Nanobody variants against a bacterial diphosphokinase

The target was bacterial 2-amino-4-hydroxy-6-hydroxymethyldihydropteridine diphosphokinase.

Target sequence: MRYFLSLGSNLGDKEKNLILALFSLEKEGVEILKMSSLYETQPVDFPSQPWFYNQLVEVRTKANPEALLDLVKKIEQKMGRKRGQKKGPRIIDIDIILAEDSVIRKKELEIPHPRMEKRNFVLLPFVEISSDTVHPVFNEDMKTLWKKSDDRSIVKQIKKQAGHKE

Starting nanobody sequence: EVQLVESGGGLVQPGGSLTLSCAASGFTFSEYAMAWYRQAPGKKRELVAGILARGRTLYMDSVKGRFTISRDNAKNSVYLQMNSLRAEDTAVYYCAAIELFIDNDFTYWGQGTLVTVSS

Co-folded model of the target and the binder:
């Protein structure tokens, strides 16, 4: 089954955290098919938080949506929690955005991910790697959703590292 | 048991190239993601590049476009091709086999190979 996952990190070494999350997914049997660039993004809910690195990936796994949710929650817990850190900030967030054309409305699992169409940190990477993918509820492709988005949060693609100039 | 042995380090001029190798034994190599880390004097160990079991490569921005990671599952080996080397690339380079993590991101480490970039 094919899914789109959104990965985010705003604590510690953000780039390393995203890479380690991808390694953890593969170790758990999730095949990475496509990856977007990294994006530096302004926090949507709490402006005082550190900025995020975000990345969208297309994956394939035998897991159904509930099993995949359990798997991503385990990865988040292992990466974001040590003994004594159960109340601390998370190093990694992994969200299920789409599961092919499935529509799921459960207490702890909603697919398509709610408000994904209003969040450029999801839409812009989506346009990068699969602009023709259709949202199964709105029946519009990701390019159209991105053009219609009124999200004002800053989303910057990290294309080439400036390195020594900065 | 599990062994990771790095080789190919040495002294190289700025702008030069070097290929690092890591020979692995004691586990089913083709099923593991592999990575290169480096540690400059007085600095924390940092991730450089990774390669998934299925061959997809991942790079930190500091080395993207200059370094290439690859693997040969028949030889149980992972490589790091380093091009356009700079003084800040001077470090001990470590091969690692990836496991799910909390603090120390990898279970198995090699002893490292020294790369010195200097004129």
């Amino acid at each position: 089954m094919r899914y789109f996952l959104s990965l985010g990190s705003n604590l510690g070494d953000k780039e390393k955290n995203l890479i380690l999350a991808l390694f953890s997914l593969e170790k758990e049997g999730v095949e990475i098919l496509k990856m977007s660039s990294l994006y530096e993004t302004q926090p949507v809910d709490f402006p005082s938080q550190p900025w995020f690195y975000n990345q969208l990936v297309e994956v394939r796994t035998k897991a159904n949506p509930e099993a995949l949710l359990d798997l991503v929650k385990k990865i988040e817990q292992k990466m974001g929690r040590k003994r004594g850190q159960k109340k601390g900030p998370r190093i990694i967030d992994i969200d299920i955005i789409l599961a092919e054309d499935s529509v799921i409305r459960k207490k702890e699992l909603e697919i398509p991910h709610p408000r994904m169409e209003k969040r450029n940190f999801v839409l812009l990477p989506f346009v990068e790697i699969s602009s023709d993918t259709v949202h199964p509820v709105f029946n519009e492709d990701m390019k159209t959703l991105w053009k219609k988005s009124d999200d004002r949060s800053i989303v910057k693609q990290i294309k080439k590292q400036a390195g020594h100039k900065e | 048991e599990v062994q990771l042995v790095e080789s190919g380090g040495g002294l190289v001029q700025p702008g030069g190239s070097l290929t690092l190798s890591c020979a692995a034994s004691g586990f089913t190599f083709s099923e593991y993601a592999m990575a290169w880390y480096r540690q400059a004097p007085g600095k924390k160990r940092e991730l450089v590049a990774g390669i998934l079991a299925r061959g997809r490569t991942l790079y930190m921005d500091s080395v993207k476009g200059r370094f290439t990671i690859s693997r040969d599952n028949a030889k149980n080996s992972v490589y790091l091709q380093m091009n356009s080397l700079r003084a800040e690339d001077t470090a001990v380079y470590y091969c690692a086999a990836i496991e799910l993590f909390i603090d120390n991101d990898f279970t198995y480490w090699g002893q490292g190979t020294l790369v010195t970039v200097s004129s």

All structures and effects described here were predicted by a model rather than measured, so real binding may differ.

The first variant was Arg54→Asn in the nanobody's CDR2 (numbering is sequential along each chain). Arg54 made a backbone hydrogen bond to target Glu26 and lay against target Glu31. The swap was predicted to be harmful, so the starting design remained the baseline, meaning the best design so far. The model could not place the variant reliably, which left the cause unclear.

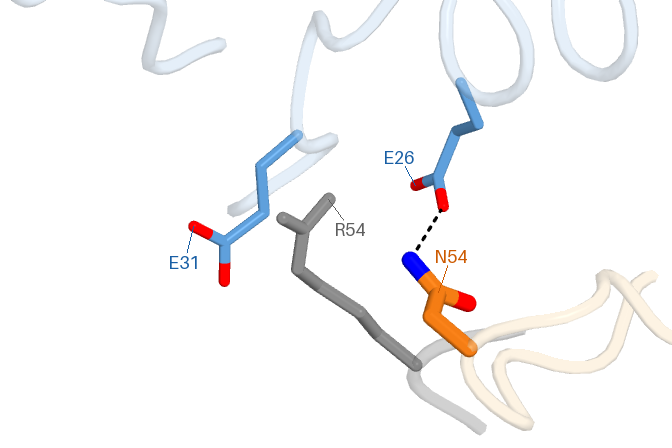
Arg54→Asn near target Glu26 and Glu31, with the old side chain in gray, the new one in orange and target residues in blue. These views use one predicted model apiece and draw its polar contacts as dashes; the text follows the consensus of the predictions, so the two can differ.

Leu58→Asn changed a CDR2 residue that rested on the target's Ile19, Leu22, Phe23 and Met35. Computed binding went down. No dependable pose emerged, but that patch is all hydrophobic, and an amide buried there would probably give up water without finding a hydrogen bond partner.

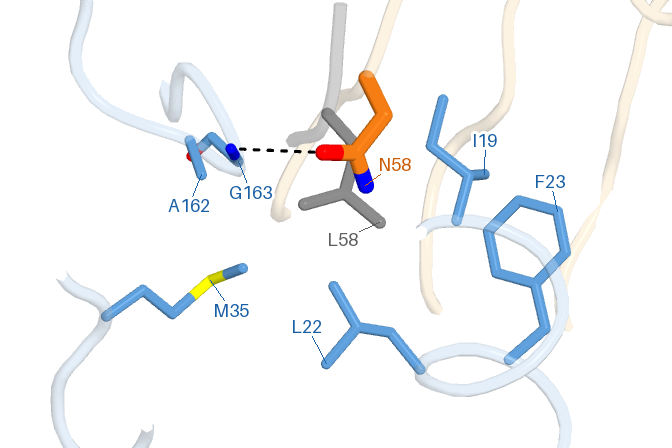
Leu58→Asn among target Ile19, Leu22, Phe23 and Met35.

Leu58→Phe put an aromatic ring over the same hydrophobic patch. This too was expected to reduce affinity. The binding geometry was uncertain, although the result suggested that shape mattered as well as greasiness: a flat, rigid ring may not settle where a branched leucine does.

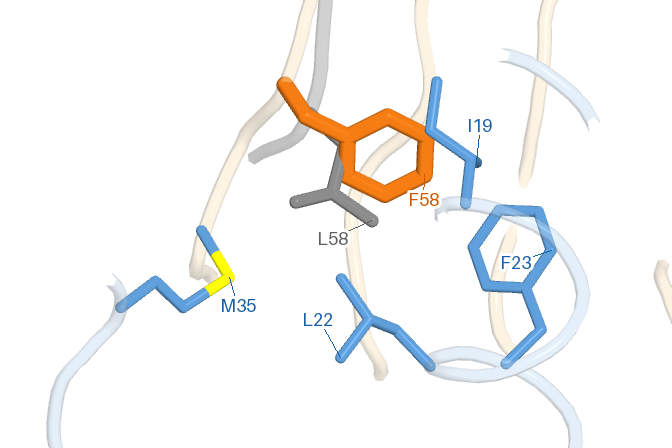
Leu58→Phe with target Ile19, Leu22, Phe23 and Met35.

In CDR3, Glu99→Asp shortened a side chain that had no consistent contact with the target. The swap was expected to hurt. With the charge unchanged and no trustworthy pose to inspect, the contacts did not explain why.

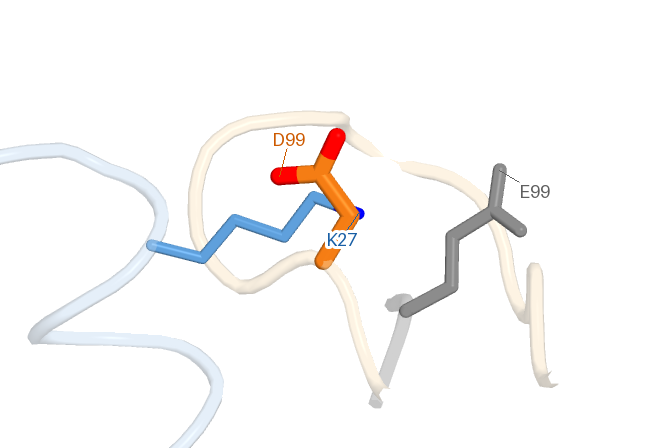
Glu99→Asp near target Lys27, with the variant overlaid on the baseline's pose.

Ala33→Leu enlarged a CDR1 residue that sat against target Phe23. Computed binding fell, and the model did not settle on an arrangement for the complex. Most likely the space beside that ring suited a methyl group and little more.

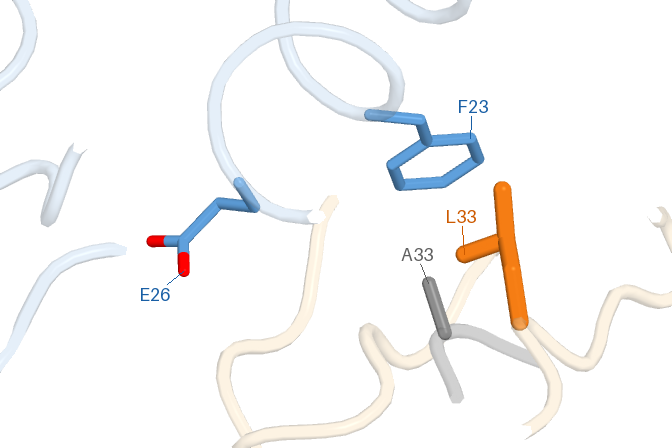
Ala33→Leu beside target Phe23 and Glu26.

Leu52→Lys placed a positive charge in CDR2, where the leucine touched target Phe23 and Glu26. It was predicted to be harmful. The pose was too uncertain to show any pairing with the glutamate, and the cost of holding a charge against the phenylalanine may have outweighed that attraction.

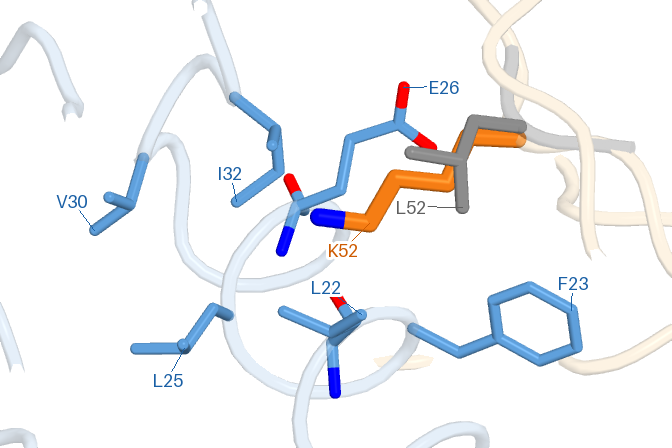
Leu52→Lys overlaid on the baseline's pose, near target Leu22, Phe23, Glu26 and Ile32.

Leu58→Arg brought a long, charged side chain to the position covering target Ile19, Leu22, Phe23 and Met35. The swap was expected to reduce affinity, again without a reliable pose. Together with the asparagine and phenylalanine variants, it pointed to a site that preferred a medium-sized aliphatic residue.

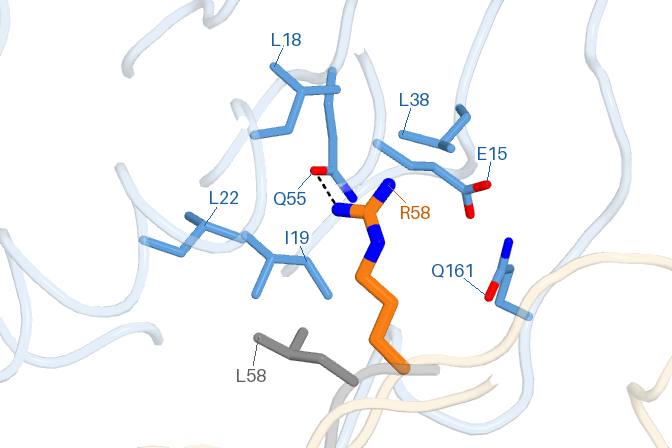
Leu58→Arg with nearby target residues including Glu15, Leu18, Ile19 and Leu22.

Phe101→Gly removed a CDR3 ring that only grazed target Lys78. Computed binding went up sharply, and this variant became the baseline. Gly101 made a backbone hydrogen bond to that lysine. Nearby, the nanobody's Glu99 gained a salt bridge to target Lys27, and its Leu100 settled onto target Leu20 and Phe23. Glycine takes little room and allows unusual backbone angles, so it probably let the loop lie closer to the target's helices.

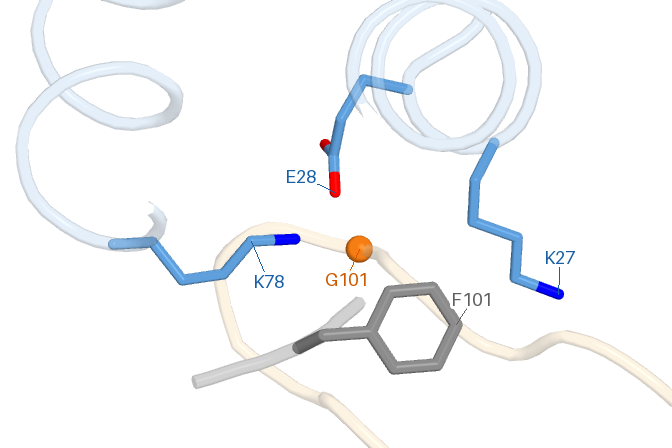
Phe101→Gly near target Lys27, Glu28 and Lys78, with the earlier nanobody overlaid on the variant's pose.

On that background, Leu52→Val trimmed a residue that now touched target Phe23, Glu26 and Ile32. It was expected to hurt badly, and the complex could no longer be modelled with confidence. Valine is hydrophobic but shorter, so in view of the lysine result, the position seemed to need both reach and a nonpolar tip.

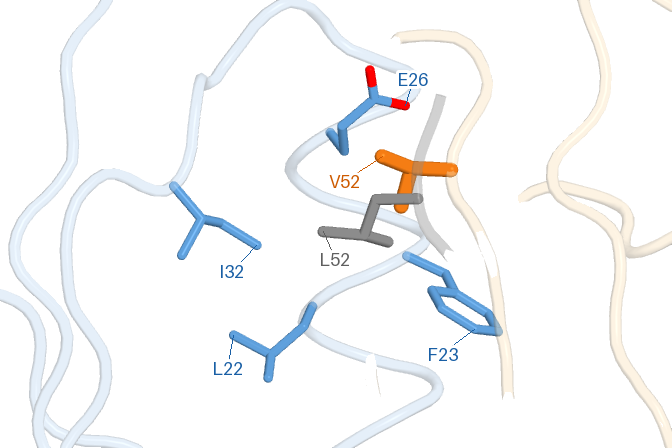
Leu52→Val with target Leu22, Phe23, Glu26 and Ile32.

Arg54→Ser replaced an arginine that, in this baseline, formed a salt bridge with target Glu31 as well as its backbone bond to target Glu26. Computed binding dropped steeply. Serine kept the backbone bond and added another hydrogen bond to Glu26, but did not reach Glu31. The nanobody's Leu47 also left target Lys16, and its Leu100 lost a backbone bond to target Lys78. The new bond apparently did not make up for these scattered losses.

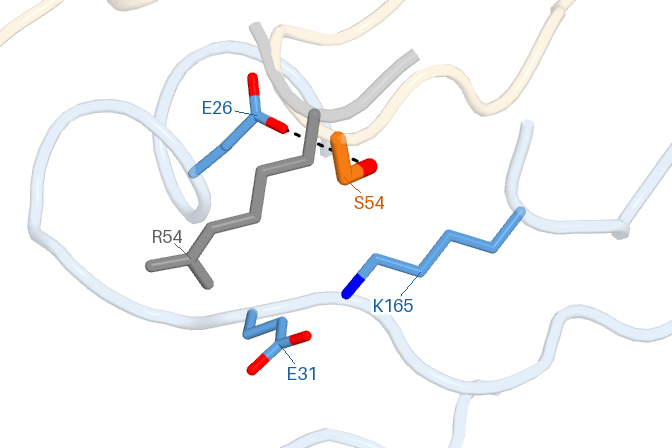
Arg54→Ser near target Glu26 and Glu31.

Arg56→Ile altered a CDR2 residue that lay across target Ile32 and Met35 and hydrogen bonded to the backbone of target Leu33. The swap was predicted to be helpful and joined Gly101 in the baseline. Isoleucine gave up the hydrogen bond while keeping the packing. Nonpolar contact was probably what counted on this strand, and isoleucine supplied it without arginine's charge and flexibility.

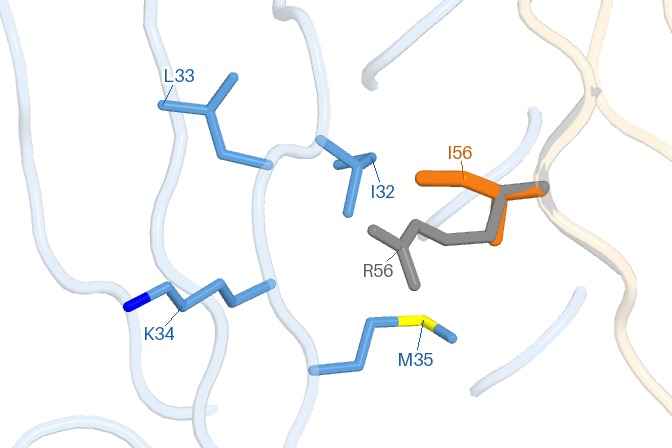
Arg56→Ile along target Ile32, Leu33, Lys34 and Met35.

Thr57→Ile/Gly101→Leu changed two loops at once. Thr57 only brushed target Met35, while Gly101 had its backbone bond to target Lys78. The pair was expected to reduce affinity greatly and gave no credible pose. Renewed bulk at position 101 would fit the earlier phenylalanine comparison, but neither swap was tested alone, so the blame could not be assigned.

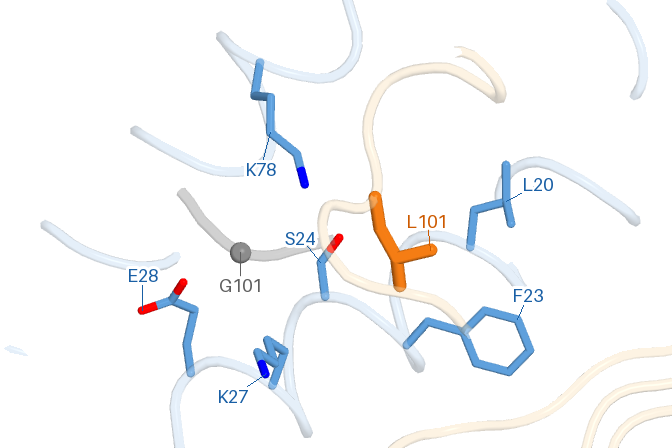
Gly101→Leu overlaid on the baseline's pose, near target Ser24, Lys27, Glu28 and Lys78.

Ala53→Asn added an amide to a CDR2 residue that had a backbone hydrogen bond to target Glu26. It was predicted to be very harmful. The asparagine kept that bond and even leaned on the glutamate, but the nanobody's Leu47 lost contact with target Lys16 and its Leu100 with target Ser24. The larger side chain may have nudged the whole nanobody out of position.

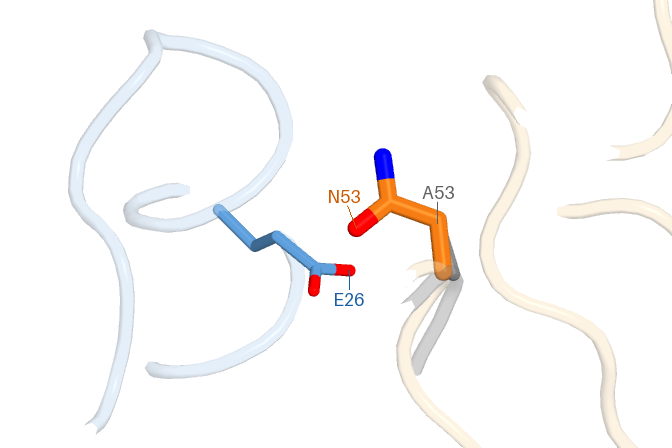
Ala53→Asn next to target Glu26.

Arg54→Leu/Leu100→Lys removed a charge from CDR2 and added one to CDR3. Arg54 engaged target Glu26 and Glu31, while Leu100 covered target Leu20, Phe23 and Ser24, with backbone bonds to Ser24 and Lys78. Computed binding went far down. Leu54 touched target Glu31 and Leu33, but Lys100 merely skimmed target Lys27, which lost its salt bridge to the nanobody's Glu99. Packing shifted elsewhere too. A lysine on a largely nonpolar patch flanked by target lysines was a plausible cause, though either swap could have contributed.

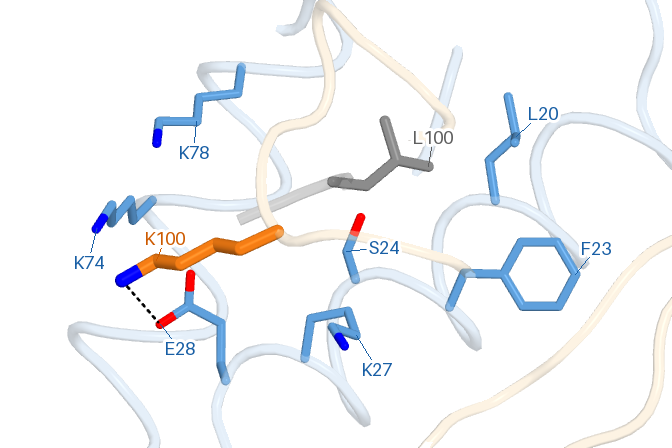
Leu100→Lys among target Leu20, Phe23, Ser24, Lys27 and Lys78.

Ile102→Glu put an acid in CDR3 where isoleucine nestled among target Glu28, Leu71, Lys74 and Ile75, with a backbone bond to Glu28. This was expected to hurt severely. The glutamate made only glancing contact with target Lys78, and the nanobody lost both the Glu99 salt bridge and Leu100's packing against target Leu20 and Phe23. Ile102 probably anchored the loop, and a partly hydrophobic site with an acid of its own would be a poor home for a carboxylate.

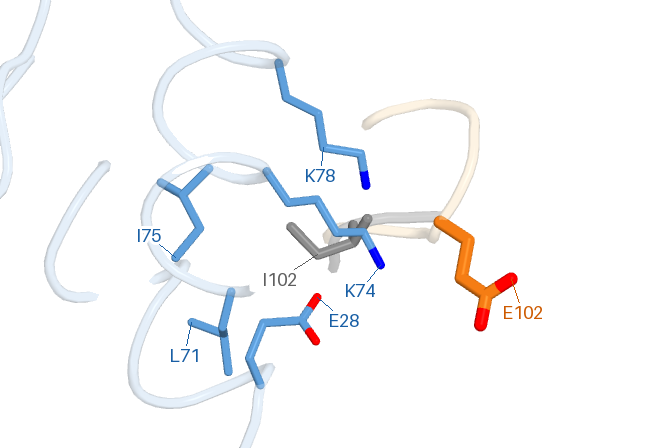
Ile102→Glu with target Glu28, Leu71, Lys74, Ile75 and Lys78.

Ile98→Trp enlarged another CDR3 residue, one that touched target Phe23. Computed binding declined by a wide margin. Tryptophan reached target Leu20 as well as Phe23, but the nanobody's Leu100 lost Leu20 and its backbone bond to target Ser24, and the Glu99 salt bridge disappeared. The indole seemed to win its extra contact by displacing a well-placed neighbor.

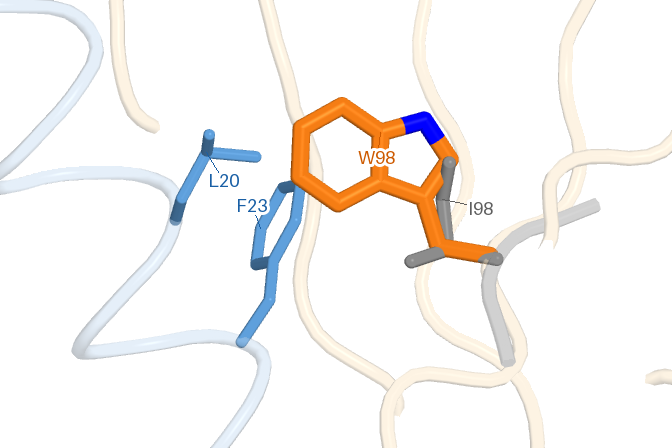
Ile98→Trp beside target Leu20 and Phe23.

Arg54→Asn/Glu99→Asn replaced two charged residues with amides. Arg54 had its backbone bond to target Glu26 and a salt bridge to target Glu31, and Glu99 was paired with target Lys27. The combination was expected to enhance affinity and became the baseline. Asn54 kept the Glu26 bond and added one to the backbone of target Ile32, while Asn99 hydrogen bonded to Lys27. Target Lys78 traded its bond with the nanobody's Gly101 for a salt bridge with its Asp105. Exposed salt bridges often contribute little, so short amides may have served as well or better. However, Arg54→Asn alone had been predicted to be harmful in the starting design, and the gain could have come from Asn99, from the pairing, or from Asn54 behaving differently in the newer background.

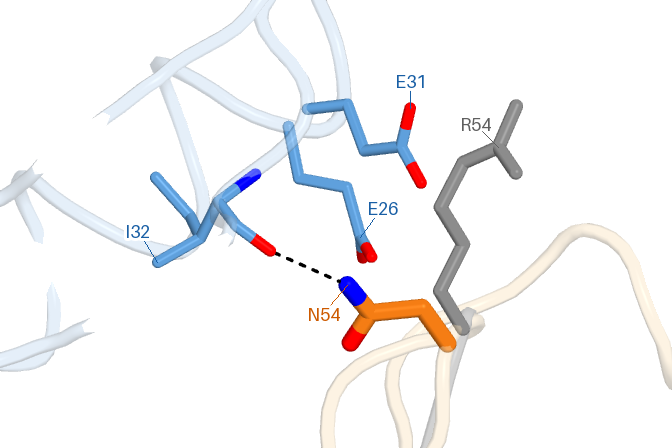
Arg54→Asn with target Glu26, Glu31 and Ile32.

That variant was the best overall. It carried Arg54→Asn/Arg56→Ile/Glu99→Asn/Phe101→Gly, had a confidently modelled interface, and was predicted to bind far better than the start.

Final nanobody sequence: EVQLVESGGGLVQPGGSLTLSCAASGFTFSEYAMAWYRQAPGKKRELVAGILANGITLYMDSVKGRFTISRDNAKNSVYLQMNSLRAEDTAVYYCAAINLGIDNDFTYWGQGTLVTVSS

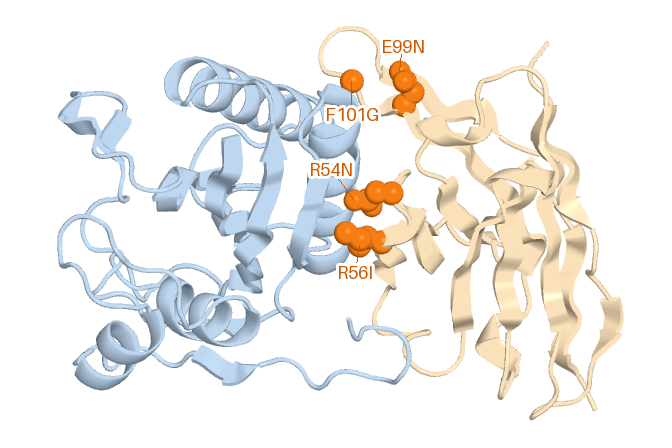
The whole final complex, with the target in pale blue, the nanobody in pale orange and side chains that differ from the start as orange spheres.

The predictions favored a binder that covered the helix around target Phe23 with closely fitting aliphatic side chains. The nanobody's Ala33, Leu52, Ile98 and Leu100 surrounded that ring, its Leu58 and Ile56 extended the cover toward target Ile19, Ile32 and Met35, and its Ile102 reached target Leu71 and Ile75. Framework residues Leu47, Met60 and Asp61 met the target around Glu15 and Lys16 but were never varied.

Around this core, the favored design made backbone hydrogen bonds to target Glu26 from Ala53 and Asn54, and offered the target's lysines polar partners, with Asn99 at Lys27 and Asp105 at Lys78 and Lys82. The two asparagines were supported only as a pair, whereas glycine at binder position 101 gave the clearest single gain. The predictions argued against adding bulk at binder positions 33, 53, 98 and 101, shortening Leu52, replacing Leu58 with a ring or an amide, and putting charge at 52, 58, 102 or probably 100. An extra local contact was no advantage when it came with the loss of Leu100's hold on the target.